The surface that the binder covered on its target, a bacterial copper chaperone, ran from a loop near the start of the chain, across a short helix and a neighbouring strand, to the C-terminal helix. The binder, a 73-residue minibinder, met it with its fourth and fifth helices.

Target sequence: MKKTIFLLLMLLTAAVQADESKPWVDMINCPICNNVTAEEGLAENMTWEHQLTATGMVSSFTVKPEFMPHFKRAKAGMKEKIDLVMAGDKLDICGYCTSVTDLLKVGVKADNVITKGSDVMVLSSIDAEMIKKIHAHGQATIDFLK

Starting binder: MKKVDIKELEKKLESSPEYNELSEEDKAKILEYARKYGKEGTEQSLQKLAFIVIQELGYKAYKVLEKVIKELL

A model of the two together, with the target as the first chain:
């Protein structure tokens, strides 16, 4: 009885802790997200916005022109870590980064559009179940930022 | 699953040399944001606090907060 109860509690604790042990955005410890905070001045000179669409979502960074070089360095560092995750490396990344890389792994289409002062990512699918997953990702991000 | 007492966070901030080197305005704002965004003391709420601090107060204030949060977690 004690061993059986302990094992059940460990399983429940592990499941709950896995859901609650990762903040959605981790500015401090996520090796993807901390590329932004490592660039002095970048985060306070950019905005990060999200909008759901019928087929997925749009996520954009708007960056003051003088910080565009800082943003490009941060993006390059982020891409390096994302490529490791996509190749199967088990980096300890936040909920947001886990969610977006999981979407990419299941074949969600990601398009990036660079404008004069913005970097826009469009996540989309023609598959209704994938659209639901994109919407859940986007809503969780919107909720974090409220 | 660790929860940080917001009073302990404030105490650690106020005893930090790097915090005390900040302007009086930045010090007051960090404490204001900690009470508003960090009161639950969860890792989620502390990361939200960190996000607000770097956005509103900038890199230097963020680095002070980052150090204190790492010590508490």
């Amino acid at each position: 009885m004690k061993k059986t109860i302990f094992l059940l509690l460990m399983l429940l604790t592990a499941a709950v802790q896995a859901d609650e042990s990762k903040p959605w955005v981790d500015m401090i410890n996520c090796p993807i997200c901390n590329n932004v905070t490592a660039e002095e001045g970048l985060a306070e000179n950019m905005t990060w916005e999200h909008q759901l669409t019928a087929t997925g979502m749009v996520s954009s960074f708007t960056v003051k022109p003088e910080f565009m070089p800082h943003f490009k360095r941060a993006k390059a560092g982020m891409k390096e870590k994302i490529d490791l995750v996509m190749a199967g490396d088990k980096l300890d990344i936040c909920g947001y980064c886990t969610s977006v890389t999981d979407l990419l792994k299941v074949g969600v289409k990601a398009d990036n559009v660079i404008t004069k002062g913005s970097d826009v990512m469009v996540l989309s699918s023609i598959d209704a179940e994938m659209i639901k997953k994109i919407h859940a990702h986007g809503q969780a991000t919107i909720d974090f930022l409220k | 699953m660790k929860k940080v007492d917001i009073k302990e966070l404030e105490k650690k901030l106020e005893s930090s040399p790097e915090y005390n080197e900040l302007s009086e305005e930045d010090k007051a704002k960090i404490l204001e944001y900690a009470r508003k965004y960090g009161k639950e003391g969860t890792e989620q709420s502390l990361q939200k606090l960190a996000f607000i601090v770097i956005q509103e107060l900038g890199y230097k204030a963020y680095k002070v907060l980052e150090k204190v949060i790492k010590e508490l977690l």

Nothing here was measured; all structures and outcomes were computed predictions. Each round made one or two swaps in the incumbent, the best binder up to that point.

## Round 1: L73Q

L73, the binder's last residue, had no steady contact with the target. The L73Q variant was scored against the incumbent, and its predicted binding was judged better.

Q73 hydrogen-bonded to target N29, and binder K48 gained a bond to the backbone of target L145. An amide can pair with asparagine as leucine cannot, though a bond at a chain end may be worth little. Q73 was carried forward.

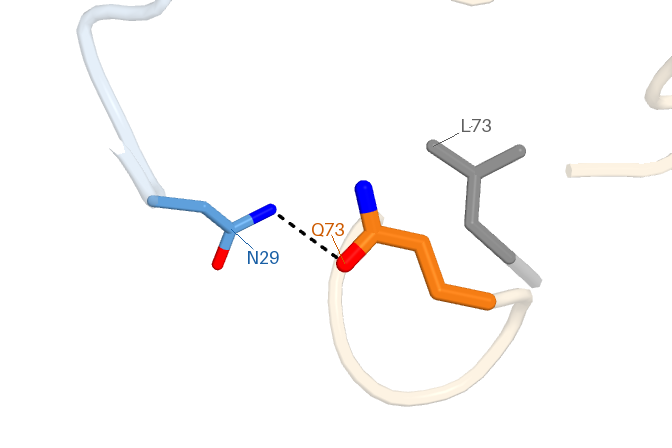
L73Q near target N29, with the old side chain in gray, the new one in orange and target residues in blue. Only one of the repeated predictions is pictured each time, with dashes for its possible hydrogen bonds; the text goes by what most predictions agree on, which may be fewer bonds.

## Round 2: A50Y and Y59I

Binder A50, in helix 4, packed against target I28. Y59, in helix 5, lay against target E39 and E40, and its backbone hydrogen-bonded to target E44. On a quick pass, A50Y with Y59I seemed to hurt predicted binding badly.

The variant could not be placed reliably on the target. Tyrosine may have been too bulky for the alanine's space, or isoleucine a poor substitute for the ring at 59. Both swaps were dropped.

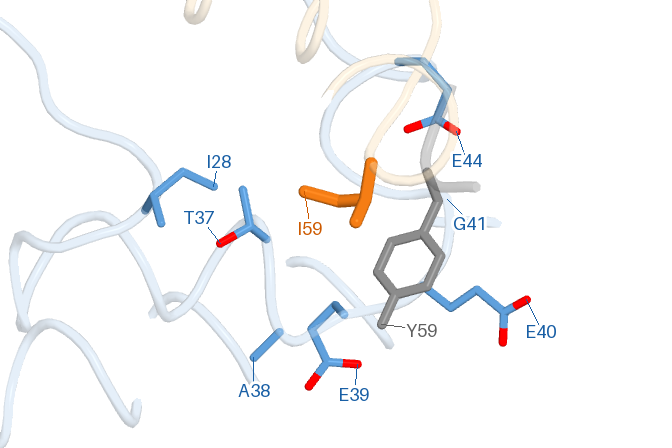
Y59I, with target residues including E39, E40 and E44.

## Round 3: A50M and K70M

Binder A50 and K70 both rested on target I28, from helices 4 and 5 respectively. With A50M and K70M, the binder was predicted to bind much less strongly.

M50 still touched I28, but M70 only grazed it, and binder Q47 lost both its packing and its hydrogen bond there. The longer side chain at 50 may have crowded I28 away from its other partners, although neither swap was tried alone. The incumbent stayed.

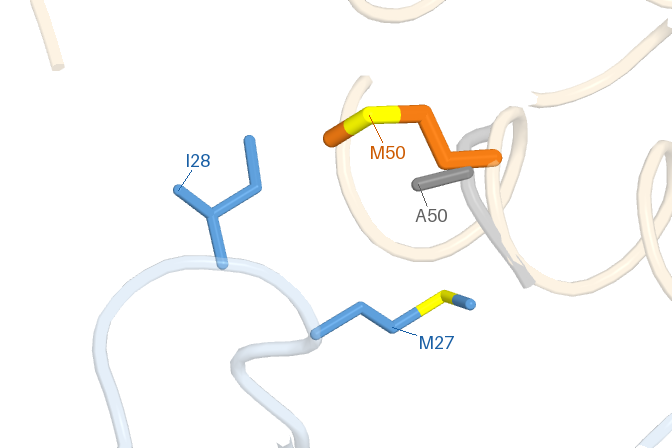
A50M beside target M27 and I28.

## Round 4: K48L and A50S

Binder K48 packed against target F144 and hydrogen-bonded to the backbone of F144, L145 and K146, while A50 sat on target I28. The variant with K48L and A50S was compared with the incumbent, and its predicted binding was judged far worse.

No trustworthy pose emerged. Leucine cannot donate the lysine's hydrogen bonds, and serine brings a hydroxyl to a hydrophobic contact, so either could have been responsible. Neither was kept.

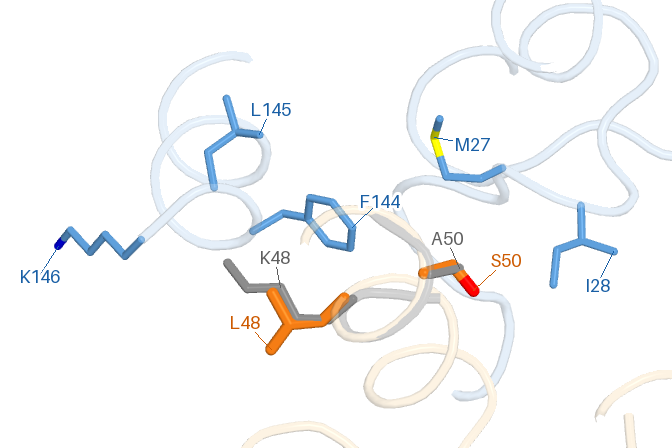
K48L and A50S laid onto the earlier design's pose, with target M27, I28, F144, L145 and K146.

## Round 5: I54V and Y62F

Binder I54 packed against target T37 and A43. Y62 touched target I28 and T37 and hydrogen-bonded to the backbone of target M27. At a glance, I54V with Y62F seemed to help predicted binding.

V54 kept both contacts with one carbon fewer, and F62 traded the hydrogen bond for packing on M27. Binder F51 also reached target W48, although Q47 and K48 each lost a hydrogen bond. Slightly smaller side chains may have let the helices settle closer. The pair entered the incumbent together.

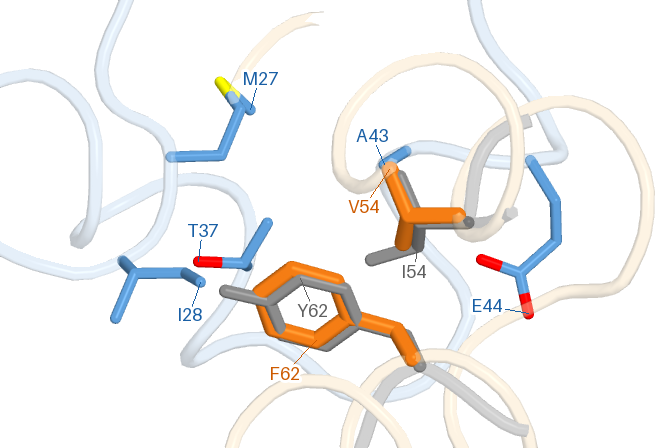
I54V and Y62F among target M27, I28, T37 and A43.

## Round 6: K3R and Y59L

Binder K3, near the N-terminus, had no lasting target contact. Y59 lay against target E40, with its backbone bonded to target E44. Edited by K3R and Y59L, the binder was expected to bind less strongly.

R3 formed a salt bridge with target E20. L59 touched target T37 and E40, but the bond to E44 disappeared and binder V54 lost T37. The salt bridge apparently did not make up for these losses, and both swaps were discarded.

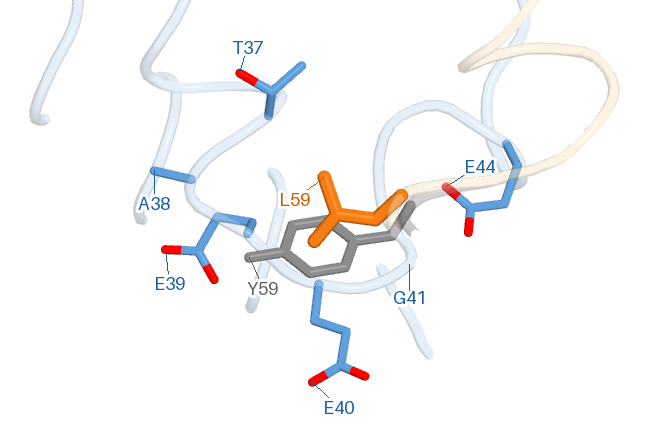
Y59L, with target residues including T37, E40 and E44.

## Round 7: Y59L

Y59L was next made alone, again replacing the tyrosine that contacted target E40 and E44. Scored against the incumbent, its predicted binding was judged worse.

The same contacts changed around position 59, so this swap was enough to explain the previous loss. Because the missing bond had come from the binder's backbone, the ring probably served to hold that backbone in position. Y59 was retained.

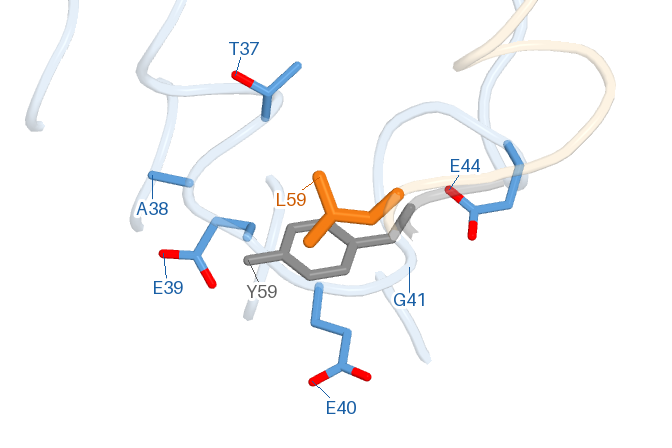
Y59L as a single swap, near target T37, E40 and E44.

## Round 8: F51E

Binder F51, in helix 4, packed among target M27, W48, F144 and L145. A quick look at F51E suggested severe harm to predicted binding.

The model found no dependable placement for this variant. Burying a carboxylate among hydrophobic side chains costs it its water and offers no counter-charge, which likely explained the result. F51 stayed.

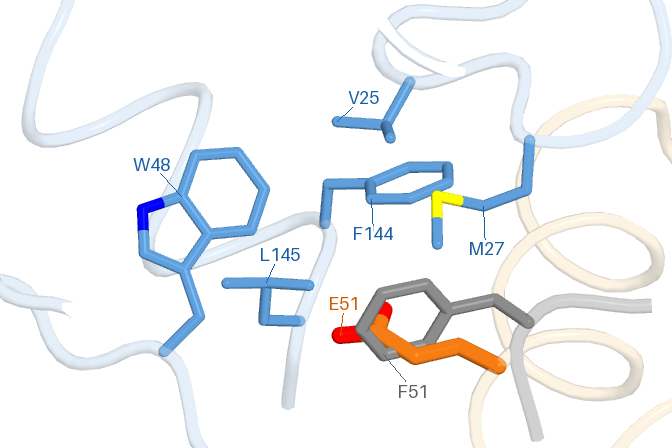
F51E facing target V25, M27, W48, F144 and L145.

## Round 9: M1G

M1, the binder's first residue, made no steady target contact. With M1G, the binder was predicted to bind about as strongly as before.

G1 made none either, so there was probably little at the interface to gain or lose. The swap was not adopted.

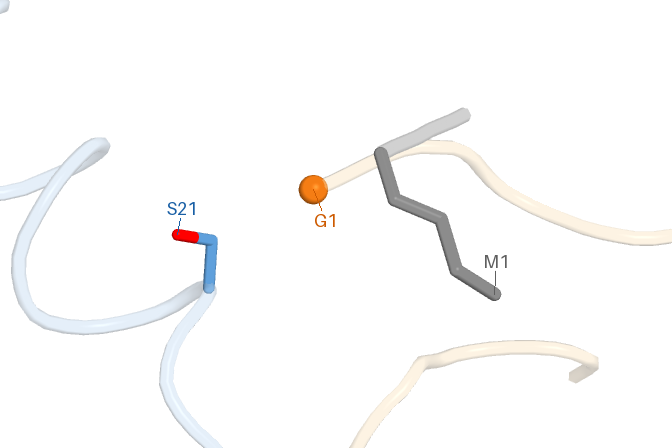
M1G, with target S21.

## Round 10: F51I and G58R

Binder F51 filled the patch formed by target M27, W48, F144 and L145, while G58, in the loop between helices 4 and 5, only brushed target E44. The variant with F51I and G58R was weighed against the incumbent, and its predicted binding was judged far worse.

I51 touched target V25, M27 and F144 but missed W48 and L145, and binder K48 lost its bonds to the target's C-terminus. R58 hardly engaged E44. Isoleucine may have been too small for the patch, or the turn may have needed glycine's flexibility. Both swaps were dropped.

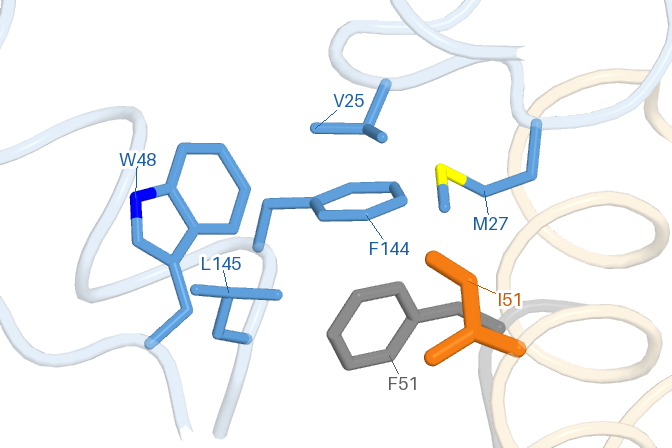
F51I with target V25, M27, W48, F144 and L145.

## Round 11: Q47M and I52H

Binder Q47 packed against target P23, D26 and I28, and hydrogen-bonded to D26 and the backbone of target M27. I52 had no steady target contact. On a quick pass, Q47M with I52H seemed to improve predicted binding.

M47 kept the packing without the hydrogen bonds, and H52 lightly touched target L145 and K146. Binder K48 lost its bond to target F144. The contacts did not clearly explain the gain, though methionine may have suited the nonpolar P23 and I28. Both swaps were carried forward.

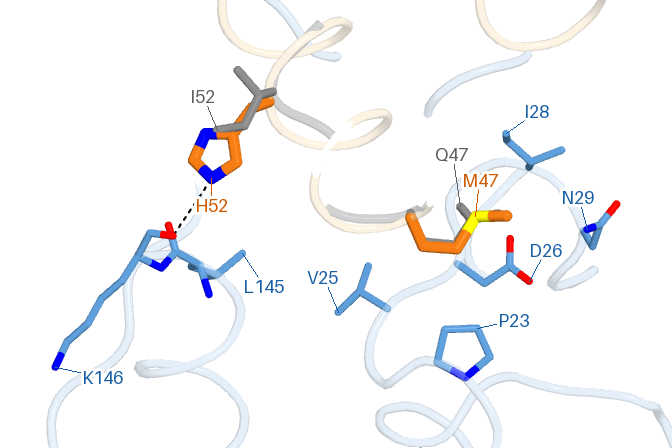
Q47M and I52H, with target residues including P23, D26, I28, L145 and K146.

## Round 12: V54T and Y59L

Binder V54 sat against target T37 and A43, and Y59 contacted target E39, E40 and E44. Given V54T and Y59L, the binder was expected to bind less strongly.

T54 touched target M27 in place of the valine's partners, L59 again lacked the bond to E44, and binder A50 lost target I28. Since Y59L had already been unfavorable alone, the threonine's share was unclear. The incumbent was unchanged.

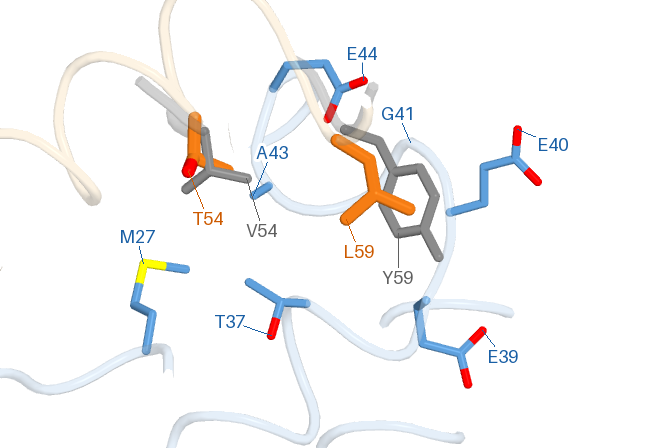
V54T and Y59L near target M27, T37, E40, A43 and E44.

## Round 13: Q73L

Binder Q73 hydrogen-bonded to target N29, and Q73L restored the starting residue. Against the incumbent, the variant's predicted binding was judged roughly equivalent.

L73 had no steady contact. The bond to N29 thus appeared dispensable in this design, which tempered the result of round 1. Q73 remained.

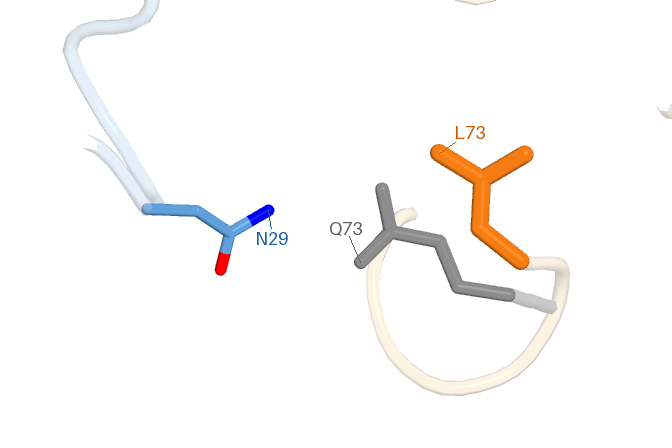
Q73L beside target N29.

## Round 14: K70P

Binder K70, late in helix 5, packed against target I28. At a glance, K70P seemed to hurt predicted binding greatly.

P70 lost that contact, as did binder M47 and A50, and a few new contacts elsewhere did not compensate. Proline lacks the backbone NH that a helix needs, so it probably distorted the helix end and loosened the packing around I28. K70 was kept.

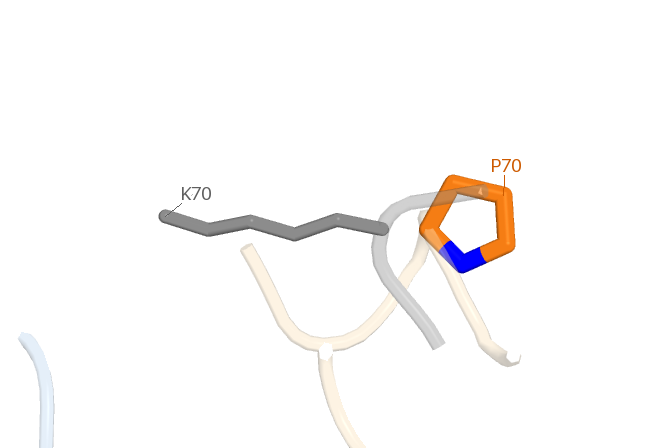
K70P with the old binder laid onto the new pose, where no target residue was close enough to draw.

## Round 15: Y59R and F62I

Binder Y59 contacted target E39, E40 and E44, and F62 spanned target M27, I28 and T37. With Y59R and F62I, the binder was predicted to bind much less strongly.

R59 touched target A38 and E40 and bonded to the A38 backbone, but formed no salt bridge with the nearby glutamates. I62 reached only I28, which binder I69 and K70 no longer touched. Losing both rings may have unseated helix 5. Neither swap was kept.

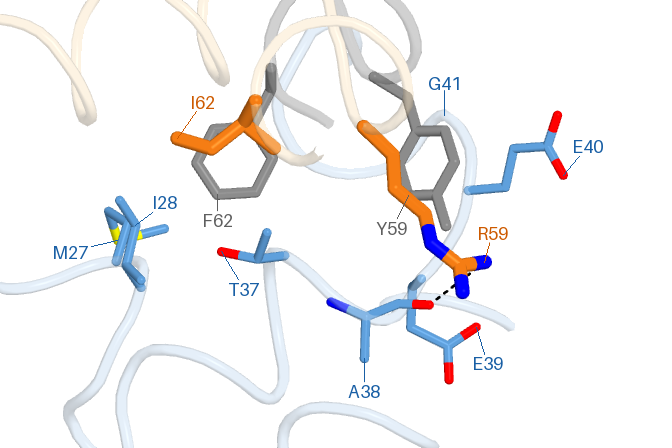
Y59R and F62I, with target residues including M27, I28, T37, A38 and E40.

## Round 16: F62Y

Binder F62 packed against target M27, I28 and T37, and F62Y brought back the original hydroxyl. Compared with the incumbent, its predicted binding was judged about the same.

Y62 regained the hydrogen bond to the M27 backbone in place of packing on that residue. Either ring seemed to serve, hinting that the gain in round 5 owed more to I54V, which was never tried alone. F62 stayed.

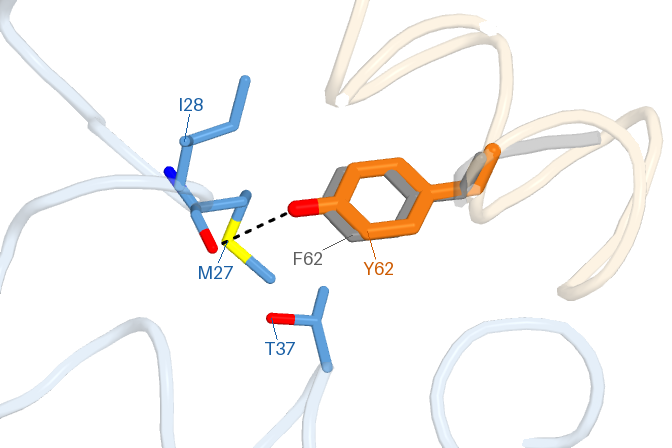
F62Y against target M27, I28 and T37.

## Round 17: E43L and Q44I

Binder E43 touched target P23 and sat near the like charge of target D26. Q44 packed against target F144 and hydrogen-bonded to the backbone of target W24. A quick pass on E43L with Q44I suggested weaker predicted binding.

L43 kept P23 and removed the charge pairing, but I44 touched only target S21. Losing the glutamine's contacts may have outweighed any electrostatic relief. Both swaps were dropped.

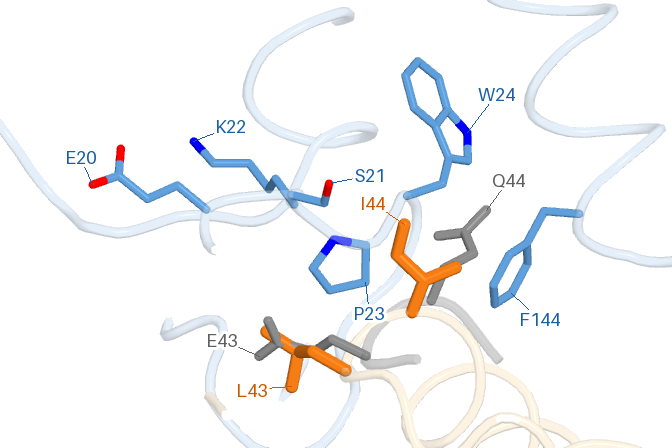
E43L and Q44I, with target residues including S21, P23, W24 and F144.

## What the predictions favored

The best design was the incumbent from round 11, carrying Q47M, I52H, I54V, Y62F and L73Q. It was predicted to bind far better than the starting binder, with a confidently modelled interface.

Final binder: MKKVDIKELEKKLESSPEYNELSEEDKAKILEYARKYGKEGTEQSLMKLAFHVVQELGYKAFKVLEKVIKELQ

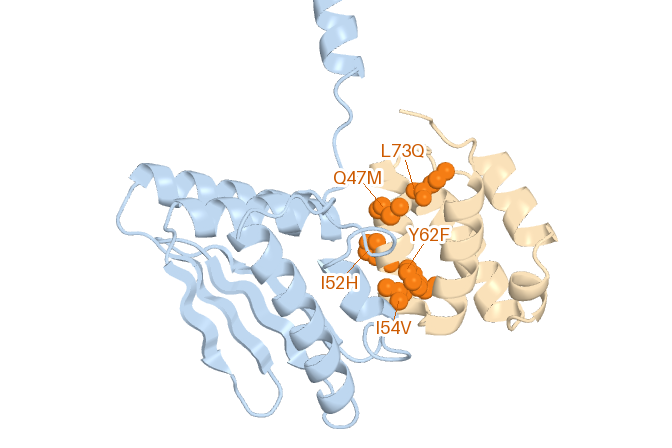
The final complex, with the target in pale blue, the binder in pale orange and the side chains that differ from the start as orange spheres.

The predictions favored a binder built around two hydrophobic features of the target. The patch of M27, W48, F144 and L145 suited a large aromatic residue, binder F51. Target I28 was surrounded by binder M47, A50, F62, E66, I69 and K70. There, the better designs had alanine at 50, either aromatic ring at 62 and an unbroken helix through 70. Beside this core, valine at 54 fitted against target T37 and A43.

At the rim, the predictions favored tyrosine at binder position 59, beside target E40 and E44. The best design also kept Q44, K48 and Q55, polar side chains that bonded to the target's backbone, although none was tested alone. The binder's terminal residues appeared to matter less.

The clearest things to avoid, as predicted, were a negative charge at 51, leucine at 59 and proline at 70. Replacing A50, putting isoleucine at 51 or 62, and making 44 or 48 hydrophobic also fared poorly in the models, but only alongside other swaps.